The target is 2-iminobutanoate/2-iminopropanoate deaminase: MTQRRVILSGSTFEEQIGYARAVVDGDRVYVSGTTGFDYTAMTISDDVVEQAEQCLRNIEAALAEAGCTFDDVVRVRYLLPDRADFEPCWPVLRRRFGTVRPAATMLECGLADPRMKIEIEVDARRTAG

The starting binder is a nanobody, numbered sequentially along its chain: EVQLVESGGGVVQPGGSLRLSCAASGFTLFKYQMSWVRQAPGKGPEWVSSILFIDGFELYADSVKGRFTISRDNSKNTLYLQMNSLRPEDTALYYCARDKGTGTDVRDVDNLDHSSQGTLVTVSS

Modelled complex:
């Protein structure tokens, strides 16, 4: 049996709030809500499609650290302040999820920073387990 | 009314320490990205440090990294800058500022919409 472990990003929020970038619990992986912030450039695009691309890149890095790929994703949740921004993202989302086809939820809701136009969270399950 | 009131400046010898405070009123400080900026005599404004609301990241200019620490106290609605190992080139007017939340580069001083008046830090032997 595999023990529960956490993956941390070094964010001060992880300490202040008590959350992790991702949690690995046996064959299950839970990735926290992820925004389109580019941590290398220290920028965030003002275009929601570009933010969605960056969300997926950031999620891919977290999944890889947990030993997973997008092929392991079983659940996705999309959080957007403006429902009208969702459809423009569909080609980007279909490119990553079109084959694996996770169970999905979309919510219209406020996000923590006013520059954020989309936040994505995923759960994955390692198929070898 | 949005207000930022800073304190803690003064004269200190090289190698010394100071702690700057910035009390916010008229808004909830931790809902915004907050920055410290300094302006040395005869120079333009220089970004020093920011605390991002996104993931709580603390950013520092290369010139101060490892010596300065930004922090906040939500219960006091106050931002802090702990300055250690001060050098003569750190001499400047220091002010805190709130980010407009619209810029794509989070370190750009042009993103700032409100600032304090500034407190002078002088590092001299």
């Amino acid at each position: 049996m595999t023990q529960r472990r956490v993956i941390l990003s070094g964010s001060t929020f992880e300490e202040q709030i008590g959350y992790a970038r991702a949690v690995v619990d046996g064959d299950r992986v839970y990735v926290s809500g992820t925004t389109g912030f580019d941590y290398t450039a220290m920028t965030i695009s003002d275009d929601v499609v570009e933010q969605a691309e960056q969300c997926l890149r950031n999620i891919e890095a977290a999944l890889a650290e947990a030993g997973c790929t997008f092929d392991d994703v079983v659940r996705v949740r999309y959080l957007l302040p403006d429902r009208a921004d969702f459809e423009p993202c569909w080609p980007v989302l279909r490119r990553r999820f079109g084959t694996v086809r996770p169970a999905a939820t979309m919510l219209e809701c406020g996000l923590a920073d006013p520059r954020m136009k989309i936040e994505i969270e995923v759960d994955a399950r390692r198929t070898a387990g | 009314e949005v207000q930022l009131v800073e304190s803690g400046g003064g004269v200190v010898q090289p190698g010394g320490s100071l702690r700057l405070s910035c009390a916010a009123s008229g808004f909830t400080l931790f809902k915004y990205q907050m920055s410290w900026v300094r302006q040395a005599p005869g120079k333009g404004p220089e970004w020093v440090s920011s605390i991002l609301f996104i993931d709580g990241f603390e950013l520092y200019a290369d010139s101060v990294k490892g010596r300065f620490t930004i922090s906040r106290d939500n219960s006091k609605n106050t931002l802090y800058l702990q300055m250690n190992s001060l050098r003569p080139e750190d001499t400047a007017l220091y002010y805190c500022a709130r980010d407009k939340g619209t810029g794509t580069d989070v370190r750009d001083v042009d993103n700032l919409d409100h600032s304090s008046q500034g407190t002078l830090v002088t590092v001299s032997s």

All structures and outcomes here are computed predictions, and none has been tested experimentally.

The first candidate combines F53W in the binder's CDR2 loop with G103S in CDR3. F53 rests against target F13 and A112, while G103 only grazes target I44 and R115. Would this pair hurt the binder's grip?

Prediction: No, it is expected to improve it. W53 keeps A112 but leaves F13, and binder S103 and G101 gain backbone hydrogen bonds to R115. Binder W47 and L59 also meet target M42 and F37, respectively. Better anchoring at R115 may help, though neither substitution is tested alone. Both enter the parent sequence.

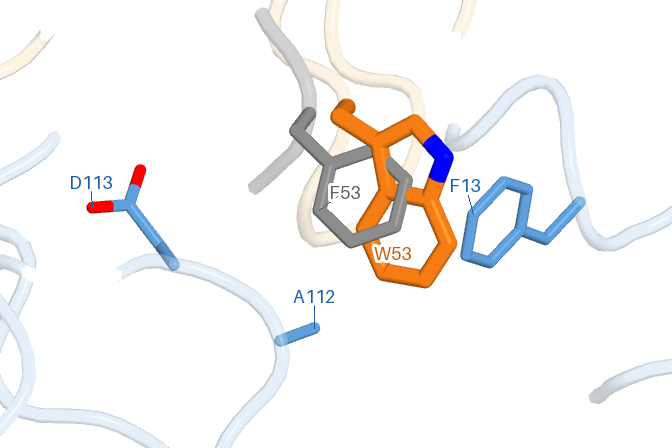
F53W beside target F13, A112 and D113, with the old side chain gray, the new one orange and target residues blue. In every panel, a dashed line is a polar contact in that particular model; the description keeps to bonds found in a majority of the models.

Binder F57 lies against target G10 and Y39, and binder T102 just brushes target R115. Do F57S and T102V together affect binding?

Prediction: They seem to: modelled binding weakens, and the parent stays. S57 hardly reaches target S11 and Y39, while V102 remains at the fringe of R115. Lost aromatic packing could matter, but so could the loss of threonine's hydroxyl.

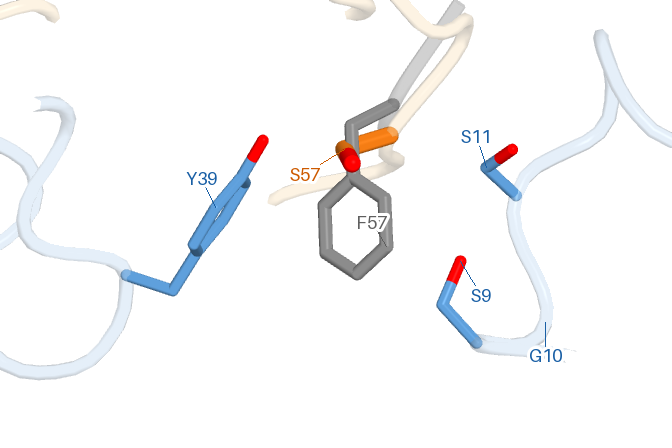
F57S with target S9, G10, S11 and Y39.

In CDR1, binder Q33 hydrogen-bonds to target R115, while I54 in CDR2 nestles against target A112, D113 and M116. Does Q33D with I54V weaken the interaction?

Prediction: Yes, the computed interaction is weaker. D33 forms a salt bridge with R115 but sits near the like charge of D113. The shorter V54 keeps only D113, binder G101 loses its bond to R115, and binder T104 loses packing against target I44 and D46. Repulsion and reduced packing plausibly outweigh the salt bridge.

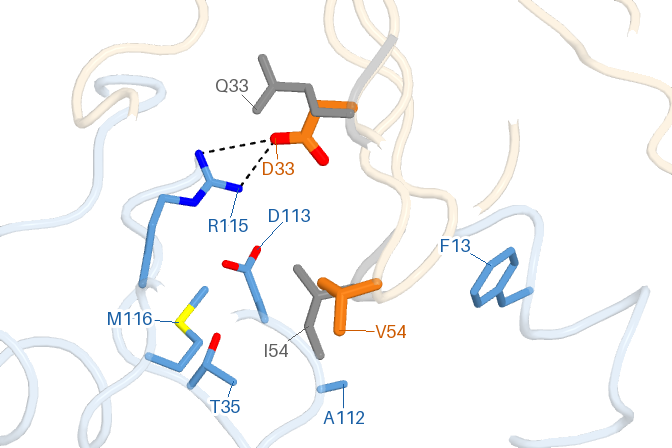
Q33D and I54V with target A112, D113, R115 and M116.

Binder D105, in CDR3, leans on target T43. Is the D105I candidate worse at binding than the parent sequence?

Prediction: Yes, it is predicted to be far worse, and no reliable bound arrangement emerges. The modest T43 contact does not explain so large a drop. Perhaps the loop needs a polar residue here to hold its shape.

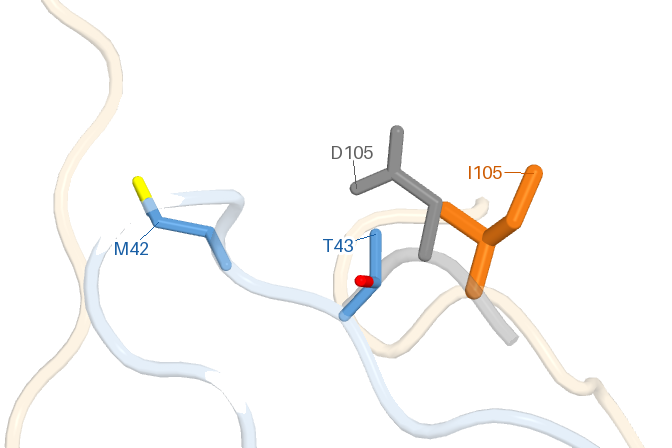
D105I with target M42 and T43.

Binder T104 makes a backbone-to-backbone hydrogen bond with target I44 and fits against I44, S45 and D46. Would T104W loosen the binder's hold?

Prediction: Yes, binding should weaken greatly. The binder cannot be placed with confidence, but a likely reason is that the bulky indole keeps the two backbones from pairing.

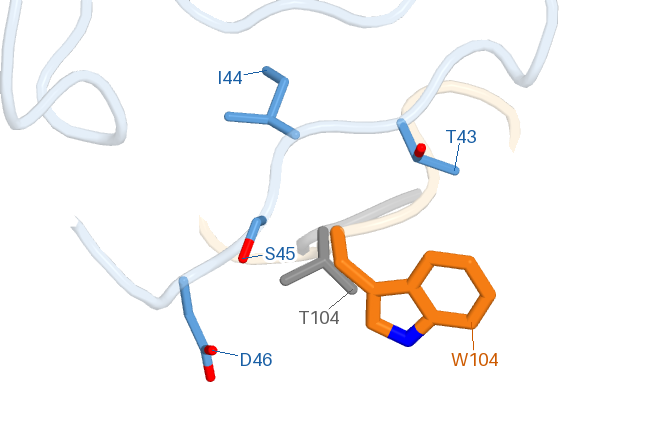
T104W with target T43, I44, S45 and D46.

Binder F57 touches target G10 and Y39. Binder V106 sits against target F37 and M42 and pairs with the M42 backbone. Does combining F57Y and V106Q change how well the binder binds?

Prediction: It appears to: predicted binding falls sharply, leaving the pose uncertain. Tyrosine adds only a hydroxyl, whereas glutamine brings a polar amide to a hydrophobic patch. V106Q is therefore the likelier cause, though the pair does not isolate it.

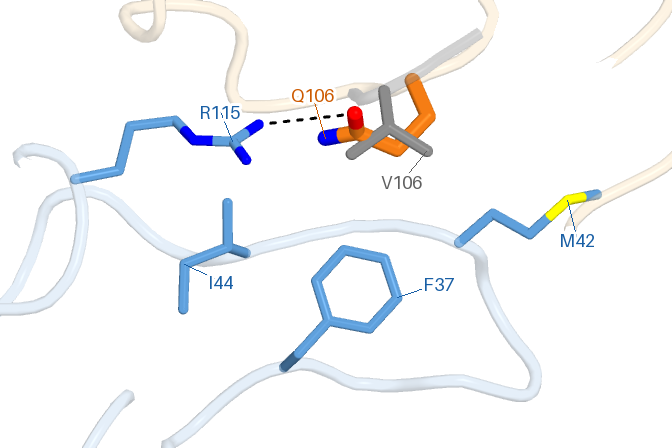
V106Q with target F37, M42, I44 and R115.

V106P alone replaces the same binder valine, with its packing against target F37 and M42 and its backbone bond to M42. Does it weaken the interaction?

Prediction: Yes, the modelled interaction is much weaker, with no dependable pose. Proline has no backbone NH to donate and restricts the loop's shape, so it may disrupt both the pairing and the fit that valine provides.

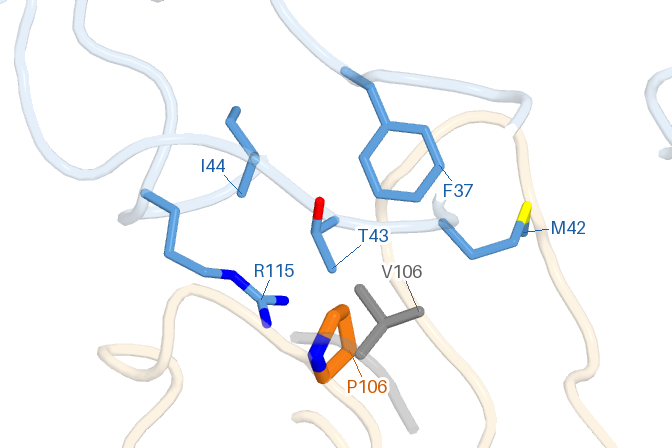
V106P with target F37, M42, T43 and I44.

In CDR2, binder L52 contacts target F37, and binder G56 hydrogen-bonds through its backbone to target T12. Is a candidate with L52D and G56L a poorer binder than the parent?

Prediction: Yes, it is computed to be far poorer, and its placement is unresolved. Aspartate would put a charge against an aromatic ring, and leucine may crowd a turn suited to glycine. Either could be responsible.

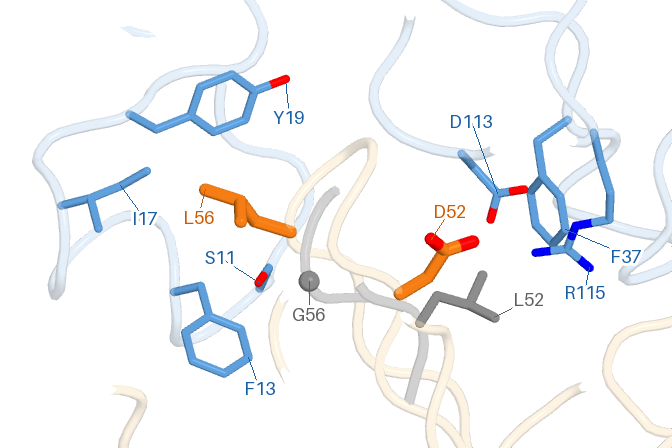
L52D and G56L with target S11, F13, Y19 and F37.

Binder I54 touches target A112, D113 and M116, and binder S103 has a backbone hydrogen bond to target R115. Would I54L with S103D hurt the grip?

Prediction: Yes, binding is expected to weaken. L54 trades A112 for target F37, D103 keeps the backbone bond, and binder F57 gains target S9. These contacts do not readily explain the decline.

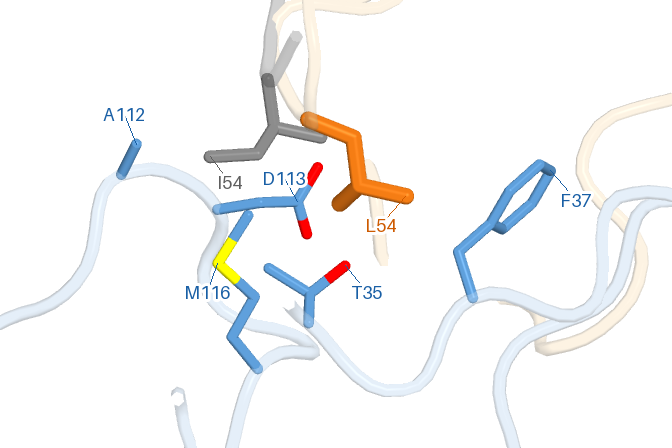
I54L with target F37, A112, D113 and M116.

Binder D55 hydrogen-bonds to target Y39 and has a backbone bond to target S11, while binder L59 covers target F37 and M42. Do D55N and L59I affect binding?

Prediction: They seem to: computed binding weakens. N55 preserves the hydrogen bonds, but I59 loses F37, and binder W47 and R107 come away from M42. Thinner cover over this hydrophobic patch may be the cost, although the lost charge could also contribute.

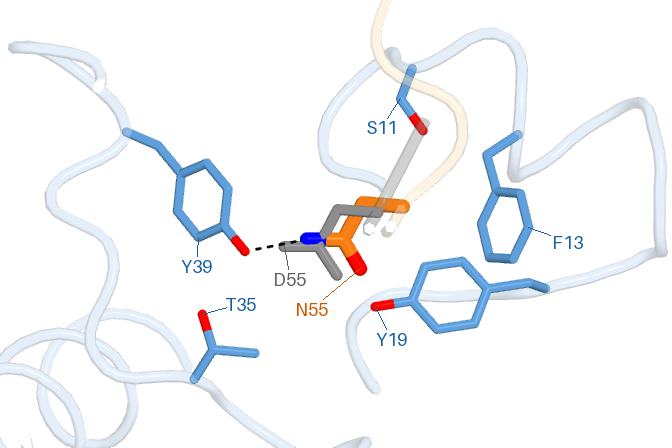
D55N with target S11, F13, Y19 and Y39.

D55Y replaces the binder aspartate bonded to target S11 and Y39, and D105E lengthens the one beside target T43. Does the pair weaken the interaction?

Prediction: Yes, the predicted interaction weakens, and there is no trustworthy pose to inspect. The drop is smaller than with D105I, which could mean position 105 tolerates an acid better than a hydrophobe, but D55Y clouds the comparison.

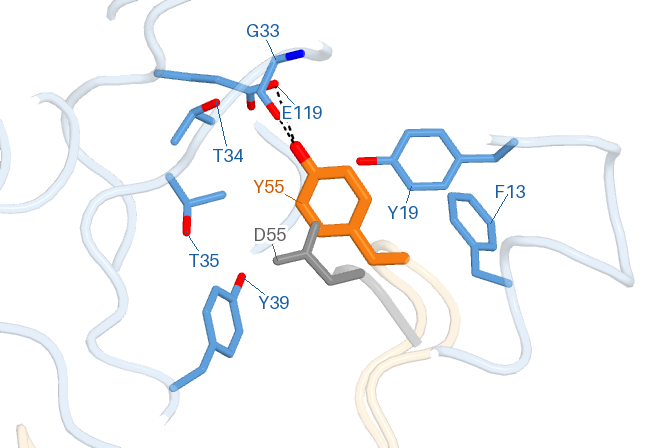
D55Y with target F13, Y19, T35, Y39 and E119.

Binder S103 meets target R115 through a backbone hydrogen bond. Is the S103Q candidate worse at binding than the parent sequence?

Prediction: Yes, it is modelled as worse, with an unsettled pose. Since the candidate carrying S103D also declines, a small, neutral side chain may suit this part of CDR3. The parent still carries only F53W and G103S.

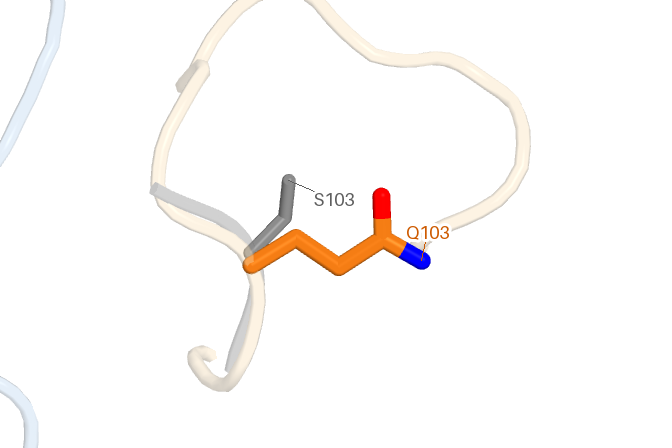
S103Q, with no target residue close enough to be drawn.

Binder G101, also in CDR3, offers target R115 a backbone hydrogen bond. Would G101Q hurt the binder's grip?

Prediction: No, it should improve it. Q101 hydrogen-bonds to target D113 and lies along P114 and R115. Elsewhere, binder F57 gains target S9 and binder L59 leaves target F37. A long, neutral amide probably suits this mixed-charge loop, reaching surface that glycine cannot. G101Q joins the parent sequence.

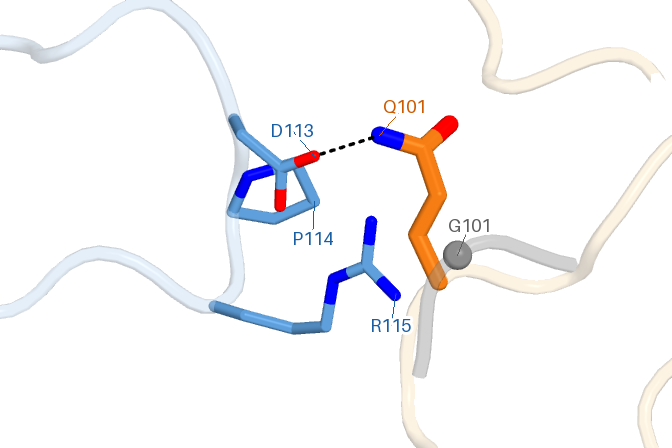
G101Q with target D113, P114 and R115.

Binder W53 rests on target A112, and binder F57 now spans target S9, S11 and Y39. Do W53P and F57G together affect binding?

Prediction: They appear to: predicted binding improves. P53 contacts target D113, and G57 only skims S11. Binder D55 exchanges its bonds to S11 and Y39 for packing against target F13, binder E58 hydrogen-bonds to target T12, and binder L59 regains target F37, although binder I54 loses target M116. Proline's rigidity and glycine's flexibility may together let CDR2 settle differently. Both substitutions are carried forward.

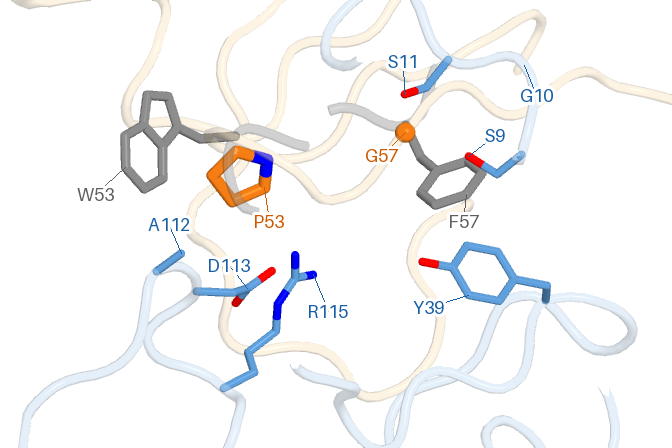
W53P and F57G with target S9, S11, Y39, A112 and D113.

Binder P53 sits against target D113, and binder G57 scarcely reaches target S11. Does P53Y with G57Y weaken the interaction?

Prediction: Yes, the modelled interaction weakens. Y53 meets target A112, Y57 meets target Y39, and other contacts form, including binder L59 against target M42. However, binder D55 leaves target F13, and binder R107 loses its bond to the target A41 backbone. The rings may undo a favorable loop shape, so added contacts need not mean a better fit.

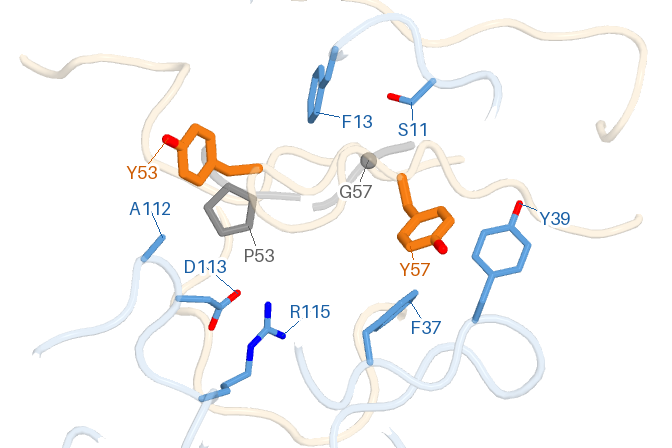
P53Y and G57Y with target S11, Y39, A112 and D113.

In the current parent, binder I54 touches target A112. Is the I54W candidate worse at binding?

Prediction: Yes, it is expected to be worse. W54 keeps A112 and adds target F13, while binder D55 and L59 gain target Y19 and M42, respectively. The contacts leave this decline unexplained, though valine and leucine here also appear in poorer candidates.

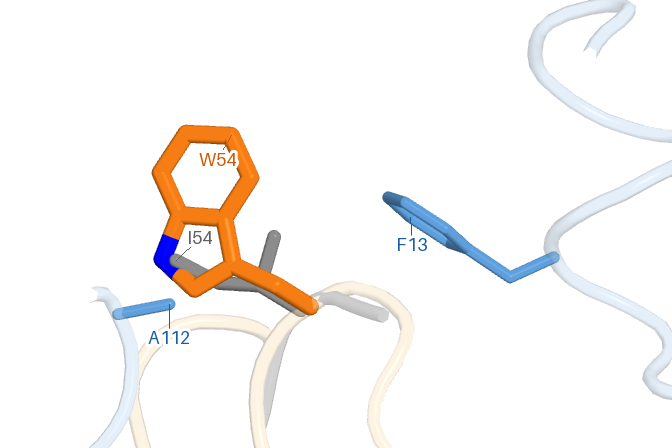
I54W with target F13 and A112.

The best design carries F53P, F57G, G101Q and G103S relative to the start. It is predicted to bind far better than the starting nanobody, with moderate confidence in its modelled interface.

Its sequence is: EVQLVESGGGVVQPGGSLRLSCAASGFTLFKYQMSWVRQAPGKGPEWVSSILPIDGGELYADSVKGRFTISRDNSKNTLYLQMNSLRPEDTALYYCARDKQTSTDVRDVDNLDHSSQGTLVTVSS

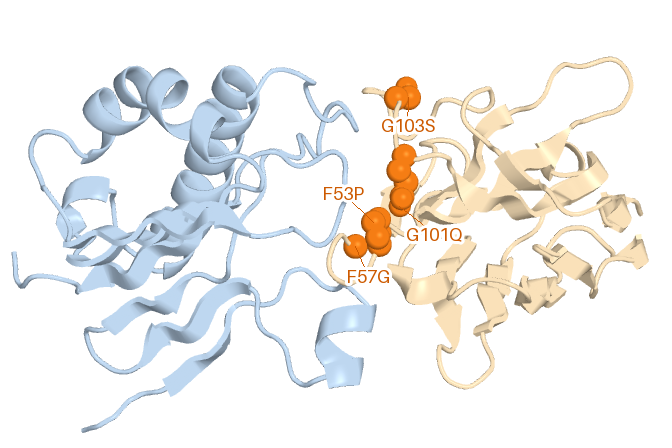
The whole final complex, with the target pale blue, the binder pale orange and side chains that differ from the start as orange spheres.

Against this target, the predictions favor hydrophobic cover over target F37 and M42, supplied by binder W47, L52, L59 and V106. They also favor backbone pairing with target M42 and I44, through a compact threonine at binder 104 and valine at 106, with aspartate between them. Around target D113 to R115, neutral polar residues fare best: glutamine at binder 33 and 101, and a small serine at 103. In CDR2, the preferred combination is proline at 53 with glycine at 57, keeping I54 against target A112, glycine at 56 and E58 bonded to target T12.

The predictions argue against bulk at binder 54, 103 or 104, isoleucine at 105 and proline at 106. Less directly, because these come from paired substitutions, they discourage acids at 33 or 52, a polar side chain at 106, and tyrosines in place of the proline and glycine at 53 and 57.